The target is an antibiotic biosynthesis monooxygenase from Micromonospora: MADAAIEAGQRYEDQVLALLPRHGGRVERRLRTDDAGTEVHVIRFDDRAGYEGFLVDPQRVALRAELGDAAPHTQVLEVHEV

The starting design is a 71-residue minibinder: SLLRALRRAFDRAIEILKELKEKYKNPGLDKLIKELKEFKEEFLERIEKGEDEDEKGMLVIIIIIRLFNPN

Computed backbone of the complex, before any changes:
């Protein structure tokens, strides 16, 4: 039995990752557990401005707001050229 | 250096996944941890050899945790 929150989260992730190209971003690797409860996305942006633009993208913000209580908890590790 | 920063970030991500495995007792995280370790080595090797086309990019590792509410 699939958790409705997990299914909504997967749709959200698909939609959010689709926004990457307009911000100069791309997925280097997408990994997830078989139950889809945990995912790891390794993403590369051409520069920090692209990453910051992605974070404040109104469409991404709206998609996350639509999830409400189903919004996933995330931890972000930033690595960039000094 | 870039390689040290990348290795540290991948290692921290793996550490976080191990902590999640302990907290939620989810054996499915073993596969994810294994796959991330494999990707880490492949990615770092590519960077070390200079085969990465864009050394000026910014890498972001995002760990997404969907709540499992046992109530």
């Amino acid at each position: 039995m699939a958790d409705a929150a997990i299914e909504a989260g997967q749709r959200y992730e698909d939609q959010v990752l689709a926004l990457l190209p307009r911000h100069g971003g791309r997925v280097e690797r997408r990994l997830r557990t078989d139950d889809a409860g945990t995912e790891v996305h390794v993403i590369r942006f051409d520069d920090r401005a692209g990453y910051e633009g992605f974070l404040v993208d109104p469409q991404r913000v709206a998609l996350r707001a639509e999830l409400g209580d189903a919004a996933p908890h995330t931890q972000v590790l930033e690595v960039h050229e000094v | 250096s870039l390689l040290r920063a990348l290795r540290r970030a991948f290692d921290r991500a793996i550490e976080i996944l191990k902590e999640l495995k302990e907290k939620y007792k989810n054996p499915g995280l073993d596969k994810l941890i294994k796959e991330l370790k494999e990707f880490k080595e492949e990615f770092l090797e590519r960077i070390e050899k200079g085969e990465d086309e864009d050394e000026k990019g910014m890498l972001v590792i995002i760990i997404i945790i969907r709540l499992f509410n046992p109530n």

The site is mostly β-sheet. A binder strand lies between two target strands, making backbone hydrogen bonds with Glu39, His41 and Ile43 on one side and His73, Gln75 and Leu77 on the other. The binder's first two helices cover the face of the sheet, including the target's hydrophobic Leu31, Val40 and Val42. All the structures and binding outcomes here are computed, and none has been measured. Each design makes one change to the incumbent, the best design so far.

Binder Ile65→Val ranks level with the start and is not kept. This strand residue retains its backbone hydrogen bond to target His73, but the shorter side chain no longer rests against that histidine, and binder Ile62 loses touch with target Thr74. Neither packing contact seems to count for much.

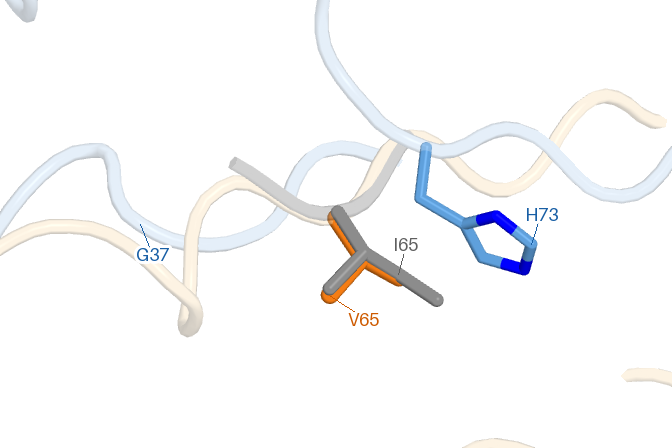
Binder Ile65→Val near target Gly37 and His73, with the old side chain gray, the new one orange and target residues blue. The close-ups each come from a single predicted structure, whose polar contacts are dashed; the discussion ignores those that don't recur across predictions.

Ala5→Arg, in the binder's first helix, has a neutral predicted effect. Alanine only grazes target Val79, while arginine reaches the backbone of target His80 with a hydrogen bond. That bond may just repay the cost of ordering a long side chain. Alanine stays.

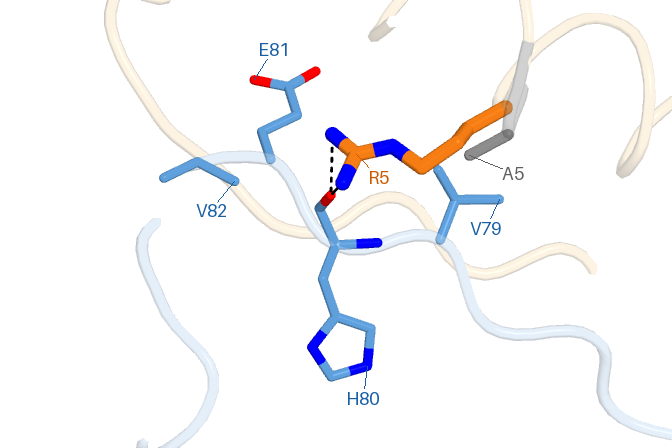
Binder Ala5→Arg beside target Val79, His80 and Glu81.

Ile64→Ala, in the binder's strand, comes out ahead in the prediction and gives a new incumbent. Isoleucine lies against target Glu13, Glu39, His41 and Pro72, pairing its backbone with Glu39. Alanine gives up that packing and pairs with target His41 as the pose shifts. Binder Val60 likewise takes over from Met58 as the backbone partner of target Phe45, so the strand has slid by two residues. The small side chain may permit a better register, which would explain how less local packing can help.

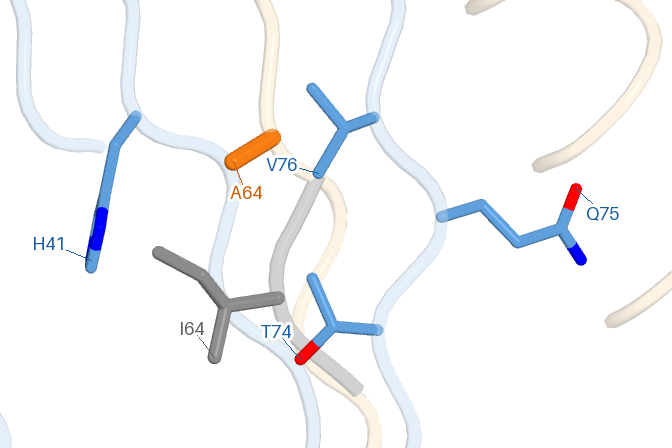
Binder Ile64→Ala near target His41, Thr74 and Val76, with the old binder laid onto the new pose.

Binder Arg66→Lys ranks higher and is carried forward with Ala64. In the shifted strand, arginine forms a salt bridge with target Glu13 and hydrogen-bonds to target Thr74. Lysine keeps the bridge, drops that hydrogen bond and adds packing against target Pro72, while binder Phe68 gains contact with target Ile6. A slimmer positive side chain plausibly fits this space better.

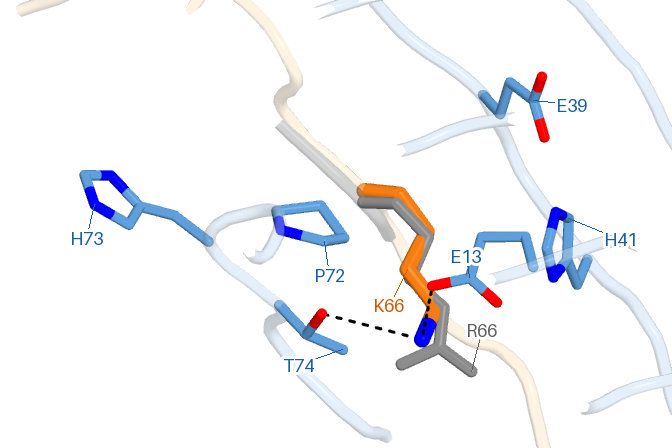
Binder Arg66→Lys among target Glu13, Glu39, His41, Pro72 and Thr74.

For Leu36→Arg, in the binder's second helix, the predicted effect is strongly negative, and the change is dropped. Leucine sits on target Leu31 and Val40, whereas the arginine design cannot be placed reliably on the target. There are no new contacts to interpret, but the cost of burying a charge in a hydrophobic patch is a likely cause.

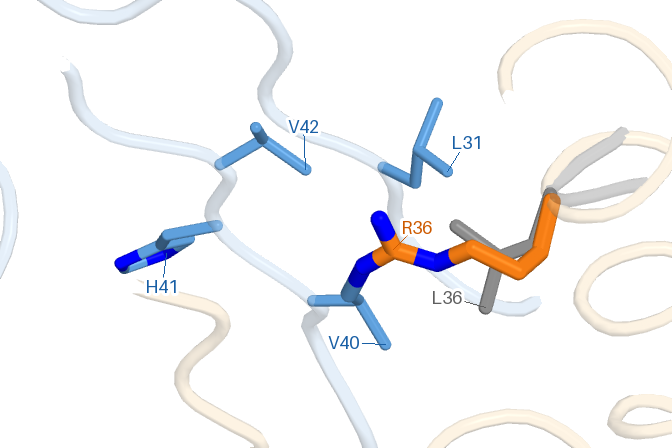
Binder Leu36→Arg with target Leu31, Val40 and Val42.

Binder Gly28→Leu comes out even with the incumbent and is set aside. Glycine, early in the second helix, scarcely reaches target Thr33, while leucine lies against both Thr33 and Asp35. These polar partners probably offer a hydrophobic side chain little reward.

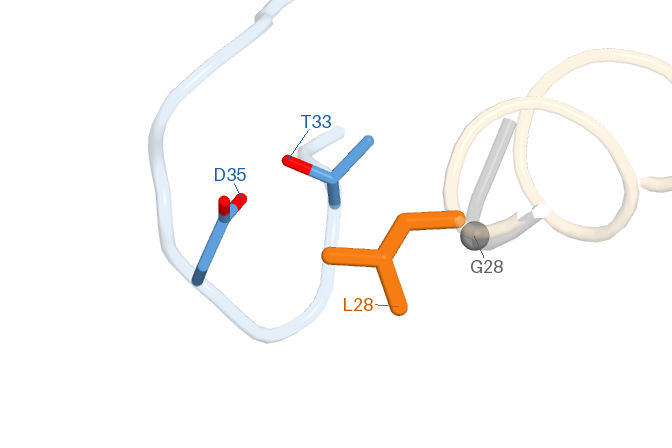
Binder Gly28→Leu next to target Thr33 and Asp35.

Binder Leu32→Tyr, a helical turn along, ranks far lower and is discarded. Leucine nestles among target Leu31, Arg32, Thr33, Thr38 and Val40. Tyrosine hydrogen-bonds to target Asp34 but loses Leu31, Thr38 and Val40, and binder Leu29 also parts from target Thr38. The ring seems too large for leucine's niche, and the new polar bonds apparently cannot replace the lost packing.

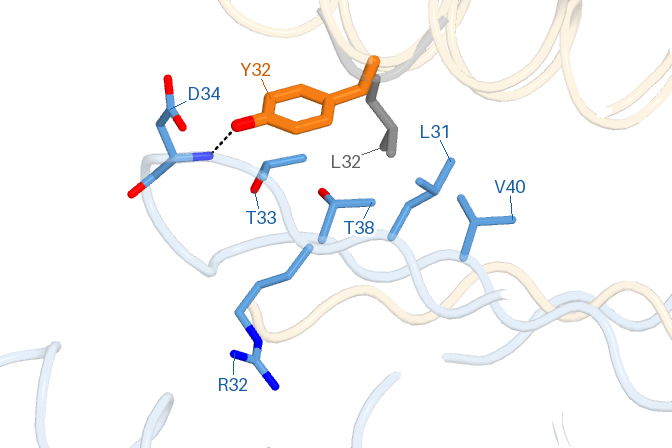
Binder Leu32→Tyr among target Leu31, Thr33, Asp34, Thr38 and Val40.

With Phe43→Tyr, farther down the same binder helix, the design falls behind in the prediction, so phenylalanine stays. Its packing against target Glu28 gives way to a tyrosine hydrogen bond with target Arg44. The pose shifts, breaking the salt bridge from binder Arg46 to target Glu28 and the backbone bond from binder Val60 to target Phe45. Satisfying the added hydroxyl may draw the binder into a poorer arrangement.

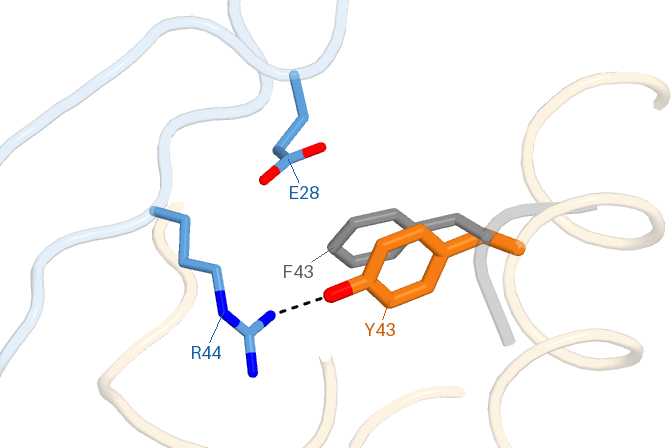
Binder Phe43→Tyr with target Glu28 and Arg44.

Binder Phe39→Gln has a negative predicted effect and is not adopted. The ring extends from the second helix over target Glu28, Arg29 and Val42. Glutamine hydrogen-bonds to Arg29 and touches target Leu31 but leaves Glu28 and Val42. Broad aromatic coverage seems worth more, even though binder Glu42 gains a salt bridge with target Arg29.

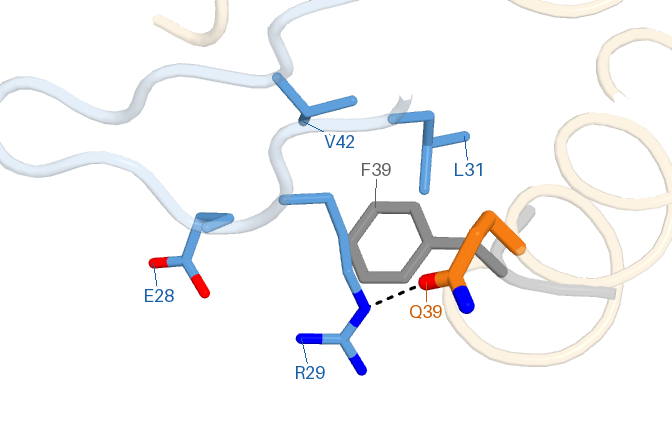
Binder Phe39→Gln near target Glu28, Arg29, Leu31 and Val42.

Binder Leu32→Asn ranks lower, leaving the incumbent in place. Asparagine hydrogen-bonds to the backbone of target Arg32 and Thr33 but keeps only Thr33 of leucine's packing partners. Since asparagine is close to leucine in size, bulk alone cannot explain this position. Both it and tyrosine abandon target Leu31, Thr38 and Val40, which suggests that nonpolar fit is what matters.

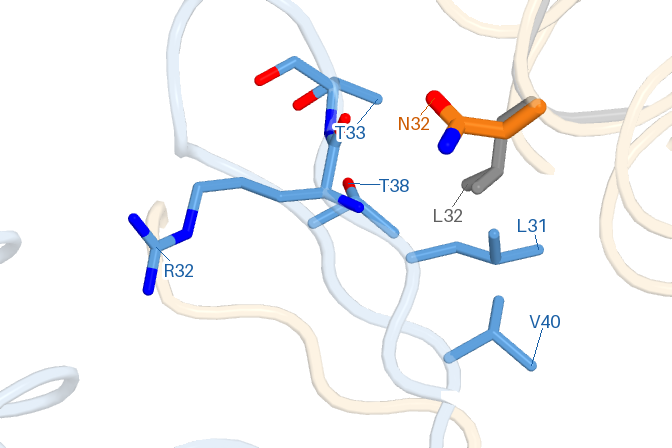
Binder Leu32→Asn among target Leu31, Arg32, Thr33, Thr38 and Val40.

Phe68→Leu, in the loop after the binder's strand, leaves the ranking about the same, and phenylalanine remains. Leucine keeps the backbone bond to target Gly37 and still meets target Gly9 and Pro72, but loses the ring's contacts with Ile6, Gln10, Glu13 and Glu39. Gains elsewhere, such as binder Ile16 against target Leu77, may compensate.

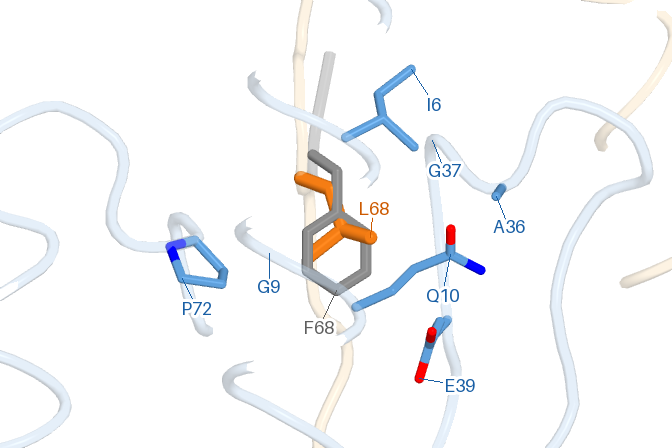
Binder Phe68→Leu near target Ile6, Gly9, Gly37 and Pro72.

For Met58→Lys, in the binder's third helix, the predicted effect is positive, and this design becomes the incumbent. Both side chains only brush target Asp46, Asp47 and Arg48, so direct contacts do not explain the gain. A positive charge may suit the nearby aspartates. The benefit could also be indirect: binder Glu51 gains a salt bridge with target Arg44, and binder Leu2 and Leu59 settle against target His80 and Asp46, respectively.

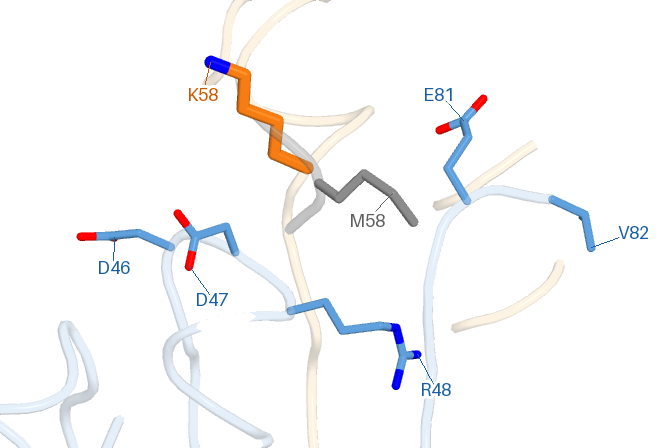
Binder Met58→Lys beside target Asp46, Asp47 and Arg48.

Binder Val60→Leu comes out behind in the prediction and is dropped. Either residue pairs with the backbone of target Phe45 and rests on target Arg48 and Tyr51. Only the contact between binder Leu59 and target Asp46 is lost, which explains little. Valine's β-branched shape generally favors strands and may be the advantage.

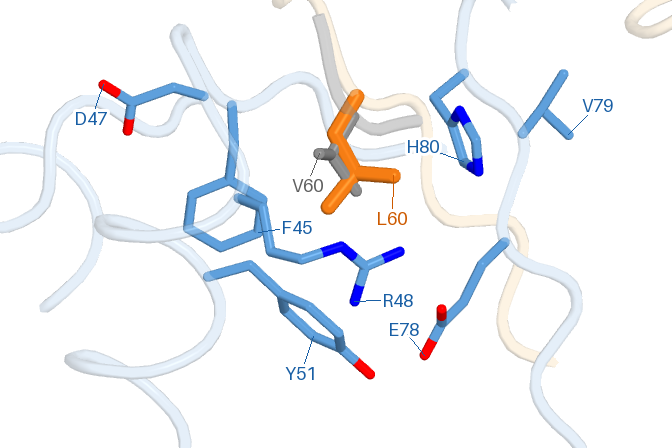
Binder Val60→Leu with target Phe45, Arg48 and Tyr51.

Glu35→Ile, in the binder's second helix, is neutral in the prediction, so glutamate stays. Both residues lean on target Leu31, and with isoleucine, binder Leu32 loses contact with target Thr38. Glutamate's methylene groups may already supply the nonpolar surface needed here.

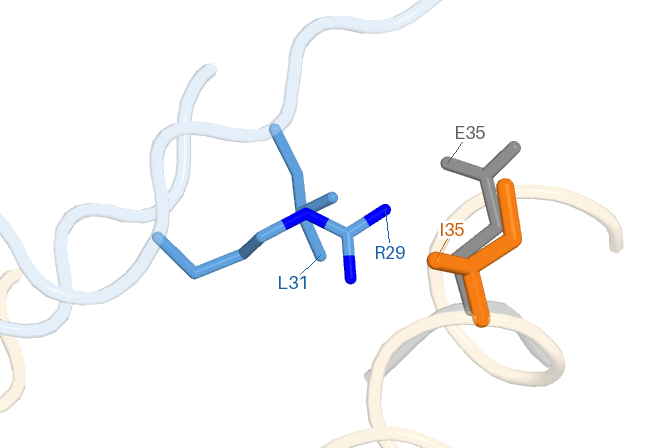
Binder Glu35→Ile near target Arg29 and Leu31.

Pro70→Leu, in the binder's tail, ranks alongside the incumbent and is not retained. Proline lies against target His73, which leucine hardly reaches, while binder Asn69 picks up target Ala2. The tail appears to trade one minor contact for another.

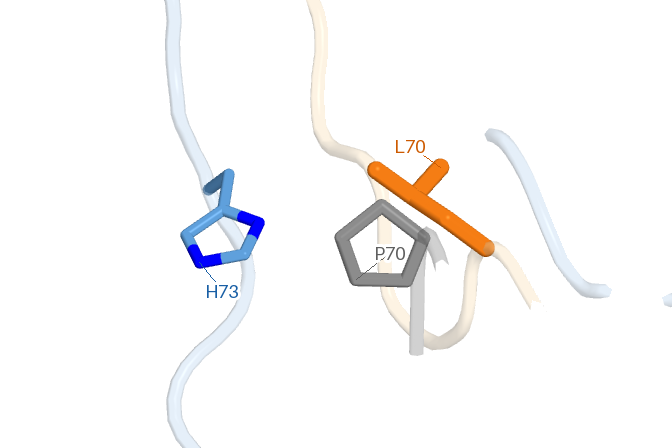
Binder Pro70→Leu beside target His73.

Leu67→Tyr, at the end of the binder's strand, makes little predicted difference, and leucine stays. Tyrosine preserves the contact with target Thr38 and the backbone bond to target His73, and adds packing against that histidine. Neighboring binder Phe68 gains target Ala5 but loses target Gly9 and Glu13, so the effects may cancel.

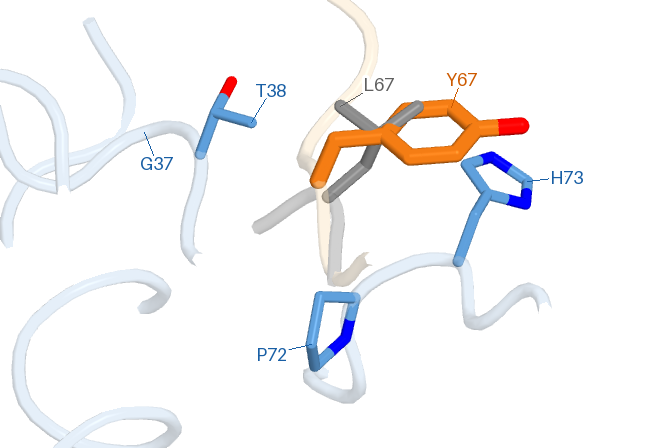
Binder Leu67→Tyr with target Thr38, Pro72 and His73.

The best design carries Ile64→Ala, Arg66→Lys and Met58→Lys, ranks far higher than the start and has a confidently predicted interface: SLLRALRRAFDRAIEILKELKEKYKNPGLDKLIKELKEFKEEFLERIEKGEDEDEKGKLVIIIAIKLFNPN

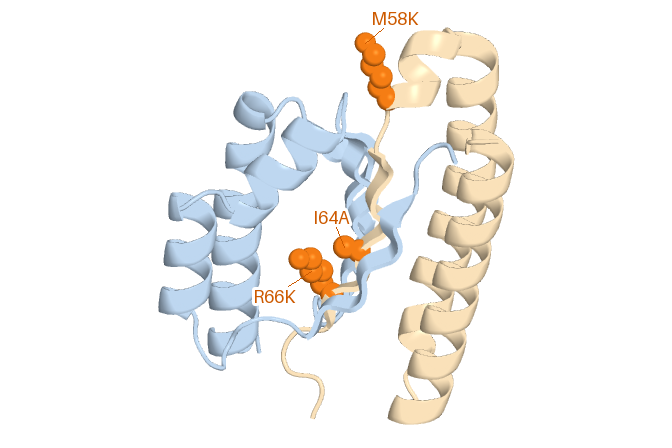
The final complex, with the target pale blue, the binder pale orange and the changed binder side chains Lys58, Ala64 and Lys66 as orange spheres.

Against this target, the predictions favor a binder strand, residues 60 to 67, that pairs with the target's backbone along both edges. Within it they prefer valine to leucine at 60, alanine to isoleucine at 64, and lysine to arginine at 66, beside target Glu13. Just before the strand, lysine is favored over methionine at 58, near the target's acidic loop.

On the face of the sheet, the predictions favor hydrophobic side chains from the binder's second helix: leucines at 32 and 36 over target Leu31 and Val40, and phenylalanines at 39 and 43 against target Val42 and Glu28, respectively. The polar or charged replacements tried at these positions all rank lower, even when they add hydrogen bonds, and are the main thing to avoid. Binder positions 5, 28, 35, 65, 67, 68 and 70 tolerate the changes tried, with no predicted gain.